# Side-chain edits to a minibinder against a DUF4160 domain-containing protein

This site on a DUF4160 domain-containing protein from the Terrabacteria group poses a mixed chemical problem. A helix bearing both positive and negative charges lies beside strands that present leucines and asparagines, so a binder must cover nonpolar surface while accommodating the polar groups around it.

Target sequence: MPQIFRMGEYWIYFWTNENKPIEPIHVHIAKGKPSENATKVWITSAGNCLLCNNNSRIPSHTLRNIMRMVEARSGDIIQKWFTYFGEISYYC

Starting minibinder, 86 residues: MSPREYAERYLREVRRAAEAVRGRSARDISDAVIDVTLAEGAAVSANPELQSLFYSTQVHVSLLLLGGVDLDTALDSAARYLRERL

In silico complex, binder last:
Amino acid sequence: MPQIFRMGEYWIYFWTNENKPIEPIHVHIAKGKPSENATKVWITSAGNCLLCNNNSRIPSHTLRNIMRMVEARSGDIIQKWFTYFGEISYYC
Amino acid sequence: MSPREYAERYLREVRRAAEAVRGRSARDISDAVIDVTLAEGAAVSANPELQSLFYSTQVHVSLLLLGGVDLDTALDSAARYLRERL
Repeated sequence: MPQIFRMGEYWIYFWTNENKPIEPIHVHIAKGKPSENATKVWITSAGNCLLCNNNSRIPSHTLRNIMRMVEARSGDIIQKWFTYFGEISYYC
Repeated sequence: MSPREYAERYLREVRRAAEAVRGRSARDISDAVIDVTLAEGAAVSANPELQSLFYSTQVHVSLLLLGGVDLDTALDSAARYLRERL
């Protein structure tokens, strides 16, 4: 499981061992440690970050700051995703 | 309040928040819509399908705005998107 970066107590990561069809590129955001019920955001083909859900119940200001950092790091995230899965698709 | 009444309130609050920041960047407007979606989504947390629909509607709006679609068109499209899926 590649951890991409940390922002305060929040970890930003994706799972490399996905079961089902490989989803469009996304990352999870969790406080403390990775969990299956973490906040999920999509990365668009344009490198923008879109909120899928806020299951970790991150306060809105913090969530927006993390989303902007994910956008800033989107190139690195895309590269890592392709390295692990050999393919990439975008929710949008 | 019924799911439809919550959905119409959500759409009104989205328009109000987006209008308050009309003329700012697409990102600023999208952020305002996210704030509304988190607040209105919390109000309907007992209805996960409706909550998920609010999040999907917010994604729909954000994609249009960040893609350069004008605010009025994006908001009308979001309203149509949500209403068709109730």

None of these binders has been made or tested, and all structures and binding effects are predictions. Each design is a single edit of the reference, meaning the best binder so far. Residues belong to the binder unless assigned to the target.

## 1. Q58W

Consider Q58W, which replaces a helix 3 glutamine that hydrogen bonds to the backbone of target L51. Relative to the reference, predicted affinity is lowered. No reliable binding mode emerges, possibly because the bulky indole cannot position its NH to preserve that bond.

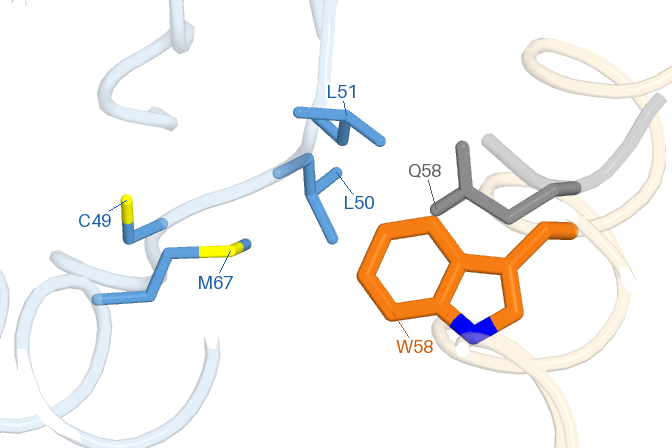
Q58W near target C49, L50, L51 and M67, with the old side chain gray, the new one orange and target residues blue. Each close-up shows one of several predicted models, with close polar atoms joined by dashes; the discussion ignores those that don't recur across predictions.

## 2. Q58V

Valine replaces the same glutamine, the partner of the target L51 backbone. With Q58V in place, the binder is predicted to underperform the reference. Its placement is uncertain, plausibly because valine is short and has no side-chain group for hydrogen bonding.

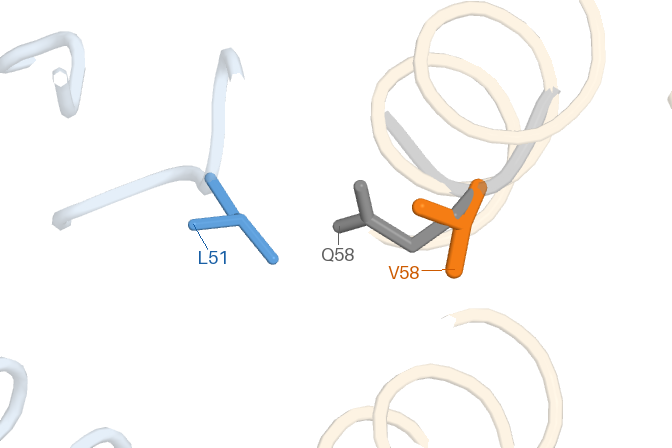
Q58V overlaid on the reference pose, with target L51.

## 3. L38I

L38, in helix 2, rests against target N54, S60 and L63. Under L38I, computed affinity moves sharply upward, and this design becomes the reference. I38 keeps target S60 but trades the other contacts for target L51. Since the two side chains are isomers, the gain probably reflects shape: branching nearer the backbone may fit better against the strand leucine.

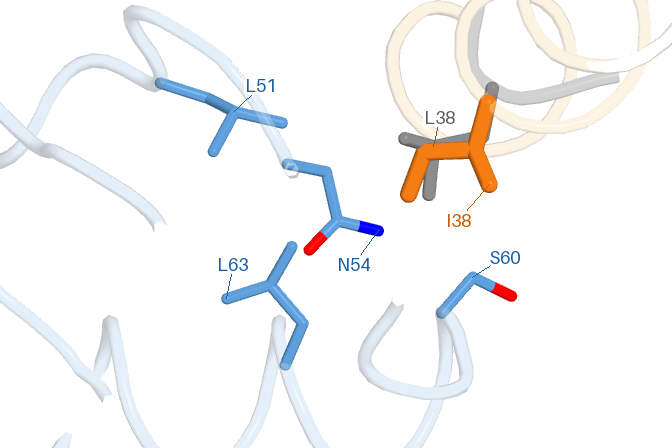
L38I with target L51, N54, S60 and L63.

## 4. R27E

Consider R27E in helix 2, where the arginine forms a salt bridge with target E71 and lies against target R68 despite their like charge. Predicted affinity is greatly lowered. The complex cannot be modelled with confidence. Charge reversal likely turns attraction to target E71 into repulsion, outweighing any benefit near target R68.

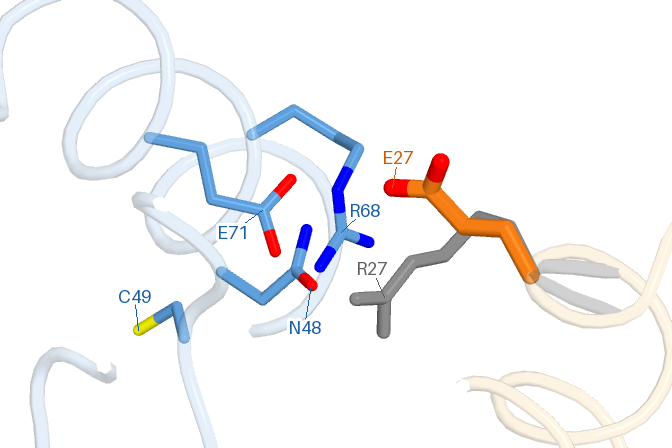
R27E overlaid on the reference pose, with target N48, C49, R68 and E71.

## 5. L66M

L66, in helix 3, contacts target N48. With L66M in place, the binder is predicted to roughly match the reference, so leucine stays. The methionine only grazes target N48 and L50, suggesting that close packing here contributes little.

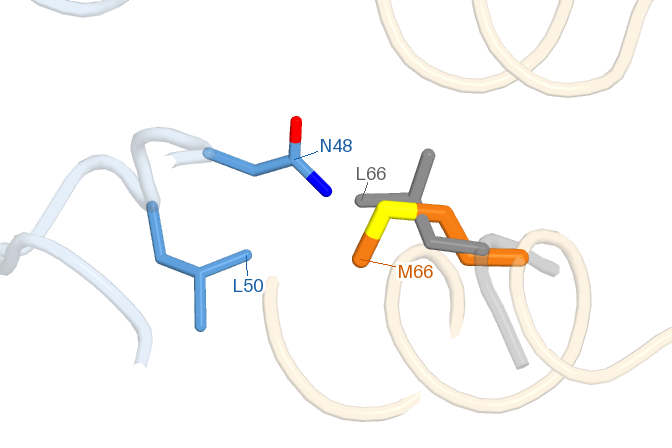
L66M with target N48 and L50.

## 6. Y10F

Y10, in helix 1, has no persistent contact with the target. Under Y10F, modelled affinity moves upward, and the edit is carried forward. F10 also stays off the interface, but I34 now packs against target M67. Removing the hydroxyl may adjust how the binder's helices settle together, an indirect effect that the contacts cannot establish.

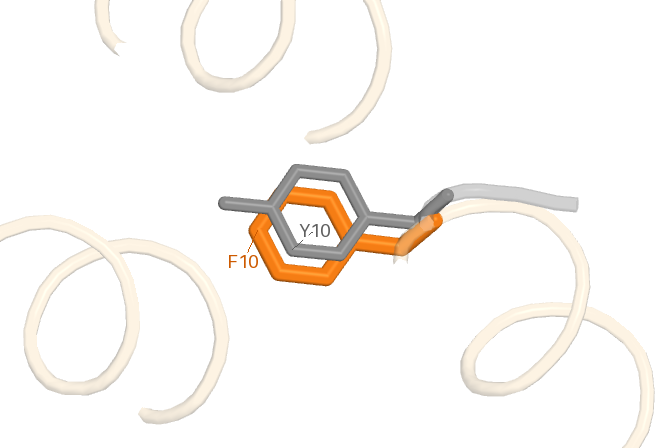
Y10F, with no target residue near enough to draw.

## 7. I38L

Consider I38L, which restores leucine, now alongside F10, where isoleucine touches target L51 and S60. Predicted affinity falls far below that of the reference. L38 returns to target N54, S60 and L63, while D35 loses a hydrogen bond to target S60. Isoleucine thus seems both to reach the strand and to support a neighboring polar contact.

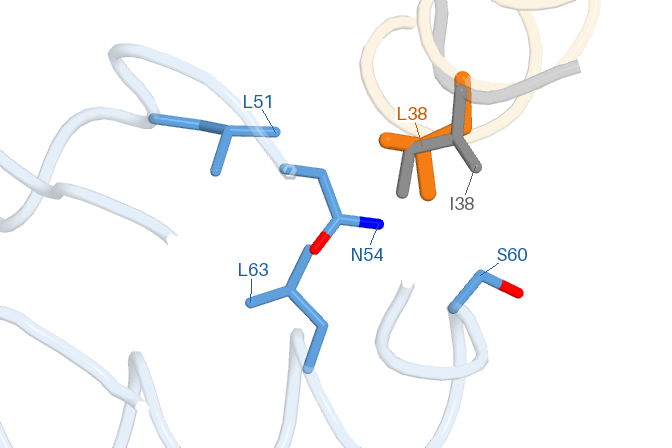
I38L with target L51, N54, S60 and L63.

## 8. V61L

V61 lies in helix 3 without consistently touching the target. With V61L in place, computed binding is about level with the reference, which is retained. The leucine gains no lasting contact, and its extra carbon appears to be tolerated.

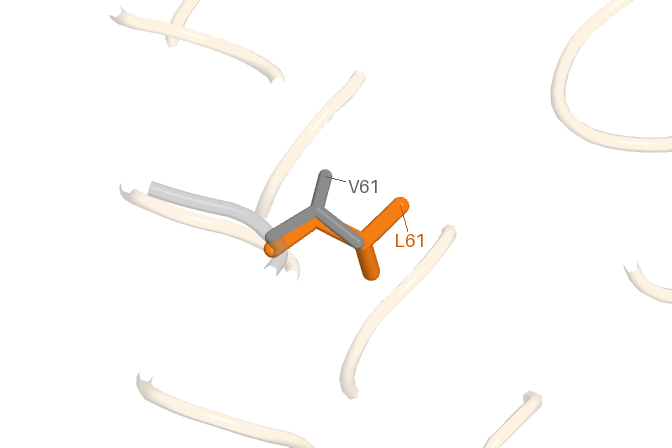
V61L, with no target residue within drawing range.

## 9. R27D

In the current reference, R27 hydrogen bonds to target N48, lies against target R68 and pairs with target E71. Under R27D, predicted affinity moves steeply downward. The binder adopts a different pose, in which D27 has no stable partner. A short acid presumably supplies neither the reach nor the charge for arginine's interactions.

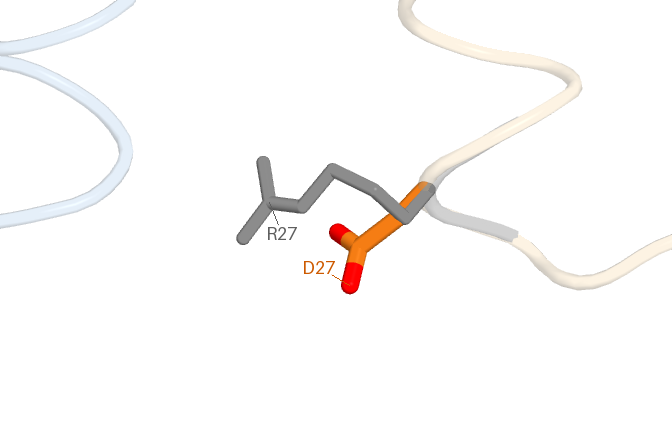
R27D with the earlier binder overlaid on the new pose, and no target residue near enough to draw.

## 10. Q58I

Consider Q58I, another substitution of the glutamine bonded to the backbone of target L51. Expected affinity is much lower than that of the reference. No dependable pose is found. Like valine, isoleucine has no polar side-chain group, so it may leave the target backbone unpartnered.

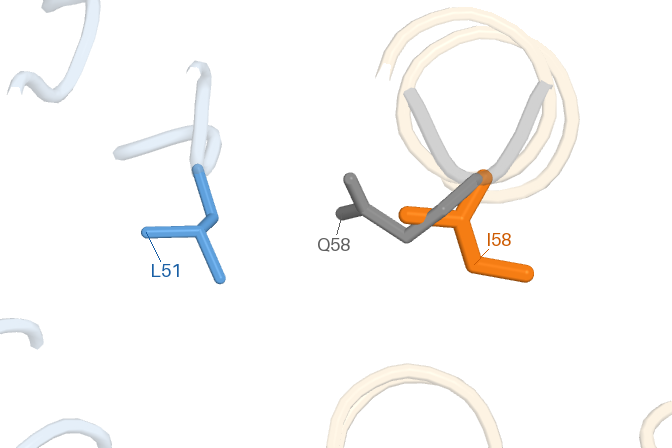
Q58I overlaid on the reference pose, with target L51.

## 11. G67E

G67, in helix 3, makes no sustained target contact. With G67E in place, the binder approximately matches the reference in predicted affinity, and the edit is not kept. Glutamate generally suits a helix better than glycine does, but here it finds no regular partner on the target.

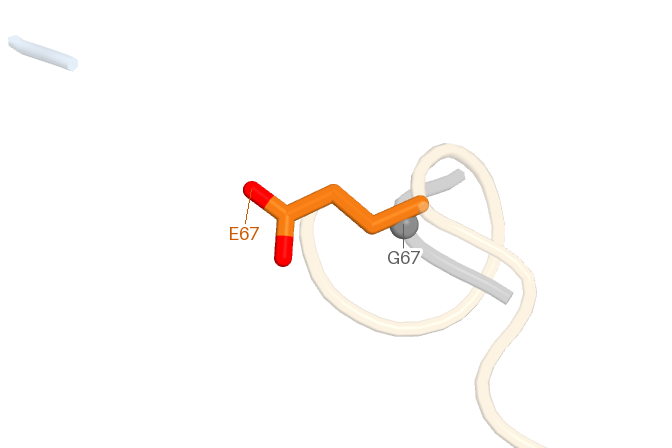
G67E, with no target residue close enough to show.

## 12. D31A

D31, in helix 2, packs against target R64 and forms salt bridges with target R64 and R68. Under D31A, computed affinity drops sharply. The binder has no well-defined placement. A methyl group cannot pair with either arginine, so the lost carboxylate is probably a principal anchor to the target helix.

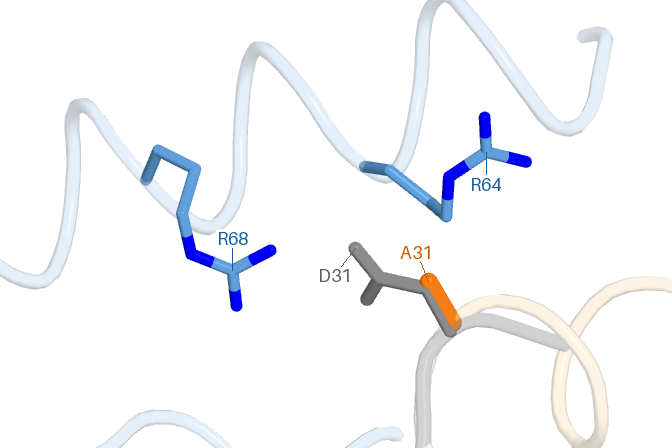
D31A overlaid on the reference pose, with target R64 and R68.

## 13. Y55L

Consider Y55L in helix 3, where the tyrosine lies along target L51, C52, N53 and N54. Relative to the reference, predicted affinity is greatly lowered. The binding mode becomes uncertain. Leucine is hydrophobic, but it likely cannot cover this stretch as a broad, flat ring does.

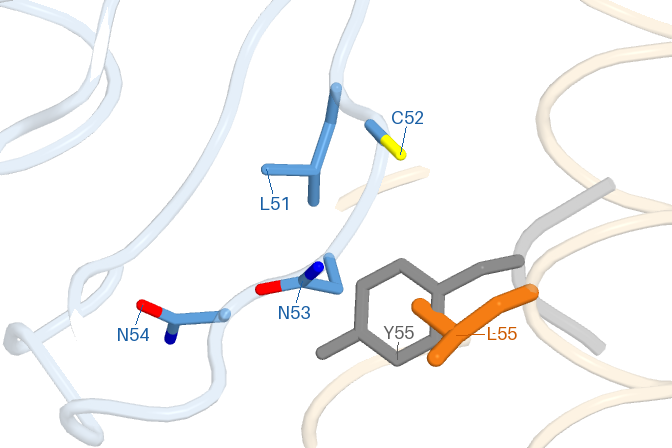
Y55L with target L51, C52, N53 and N54.

## 14. Q58Y

Tyrosine now replaces the glutamine that bonds to the target L51 backbone. With Q58Y in place, the binder is predicted to perform about as well as the reference, and glutamine stays.

Y58 preserves the backbone hydrogen bond and packs against target L50 and L51. Elsewhere, D28 gains a salt bridge with target R68 and S62 meets target L50, while Y55 loses target N54. Among the replacements at position 58, only tyrosine is seen to keep the bond, which suggests that a well-placed polar group matters more than size. The added contacts bring no clear net gain.

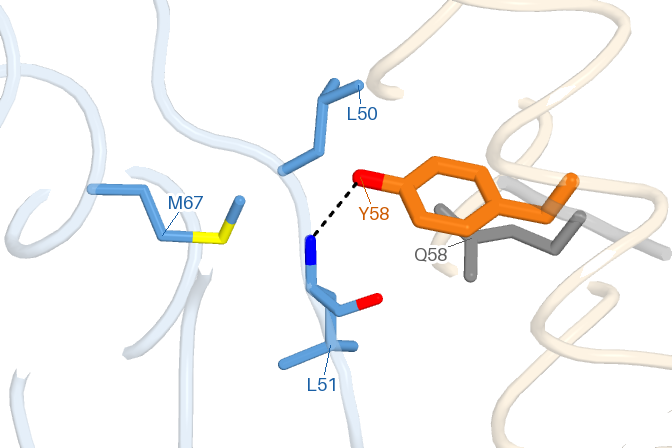
Q58Y with target L50, L51 and M67.

## 15. R27P

Proline replaces the arginine that engages target N48, R68 and E71. Under R27P, modelled affinity moves far downward. No trustworthy pose results. Proline may disturb helix 2, but the simplest explanation, shared with both acidic replacements, is loss of the long, positively charged side chain.

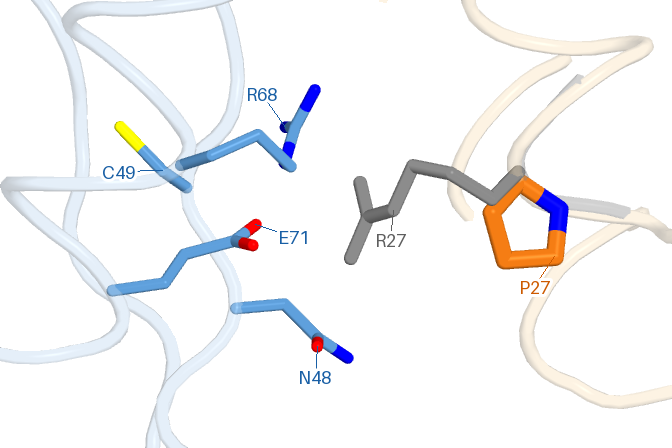
R27P overlaid on the reference pose, with target N48, C49, R68 and E71.

## 16. V59I

Consider V59I, at a helix 3 valine that touches target L50. Predicted affinity is raised, and this design becomes the reference. I59 contacts both L50 and L51 of the target. Its additional carbon probably extends the nonpolar packing while preserving valine's branched shape.

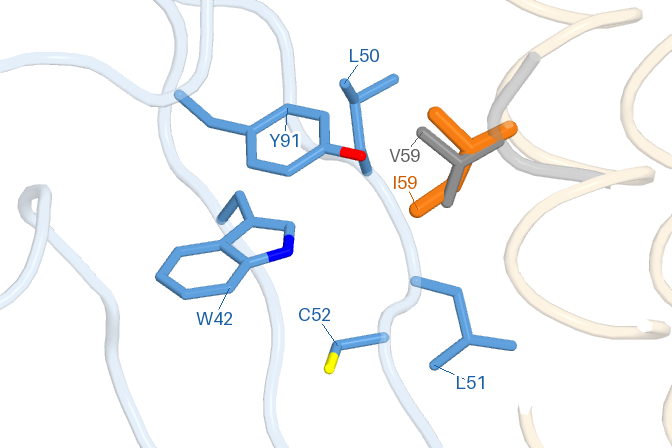
V59I with target W42, L50, L51, C52 and Y91.

## 17. S45E

S45 sits in a loop with no lasting target contact. With S45E in place, predicted binding essentially matches the reference, so serine is retained. E45 does form a salt bridge with target R57. The cost of desolvating and ordering two flexible side chains may offset their attraction.

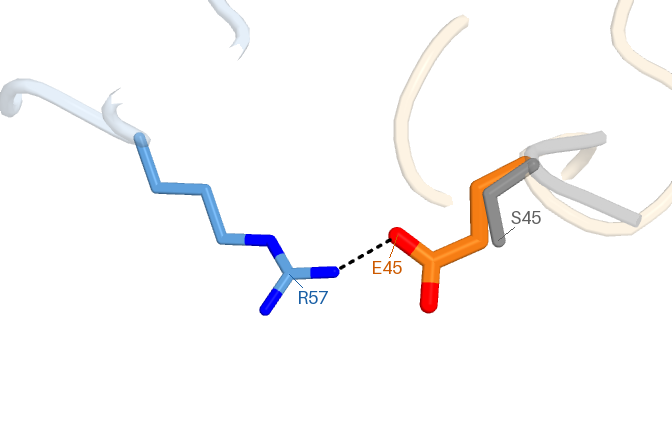
S45E with target R57.

## The resulting binder and the preferences of the site

The best design carries Y10F, L38I and V59I. It has a confidently modelled interface and is predicted to bind far better than the starting binder.

Final sequence: MSPREYAERFLREVRRAAEAVRGRSARDISDAVIDVTIAEGAAVSANPELQSLFYSTQIHVSLLLLGGVDLDTALDSAARYLRERL

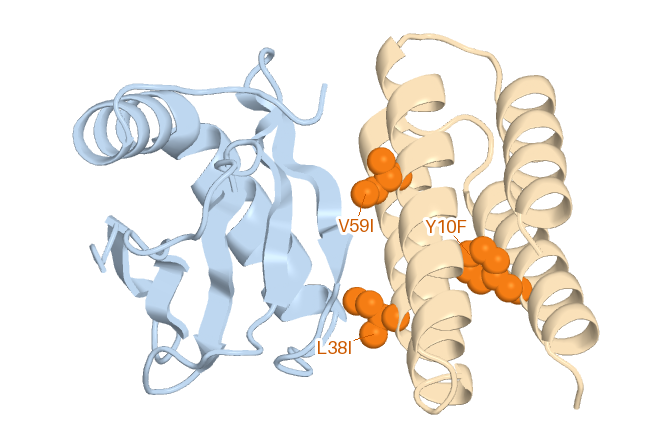
The final complex, with the target pale blue, the binder pale orange and side chains that differ from the start as orange spheres.

Along the target helix, the predictions favor complementary charges on binder helix 2: arginine at position 27 for target E71, and aspartate at 31 for target R64 and R68. D35 extends this network to target S60 and R64, although no design probes it directly.

Along the target strands, they favor closely fitted packing. Isoleucines at 38 and 59 both reach target L51, and tyrosine at 55 covers target L51 through N54. Position 58 appears to need a side chain that can hydrogen bond to the target L51 backbone, with glutamine and tyrosine both serving. Binder L63, also unedited, covers target L50 and C92. Away from the interface, phenylalanine is preferred to tyrosine at 10, whereas the edits at 45, 61, 66 and 67 make little predicted difference.

The predictions argue against an acid or proline at 27, alanine at 31, leucine at 38 or 55, and valine, isoleucine or tryptophan at 58.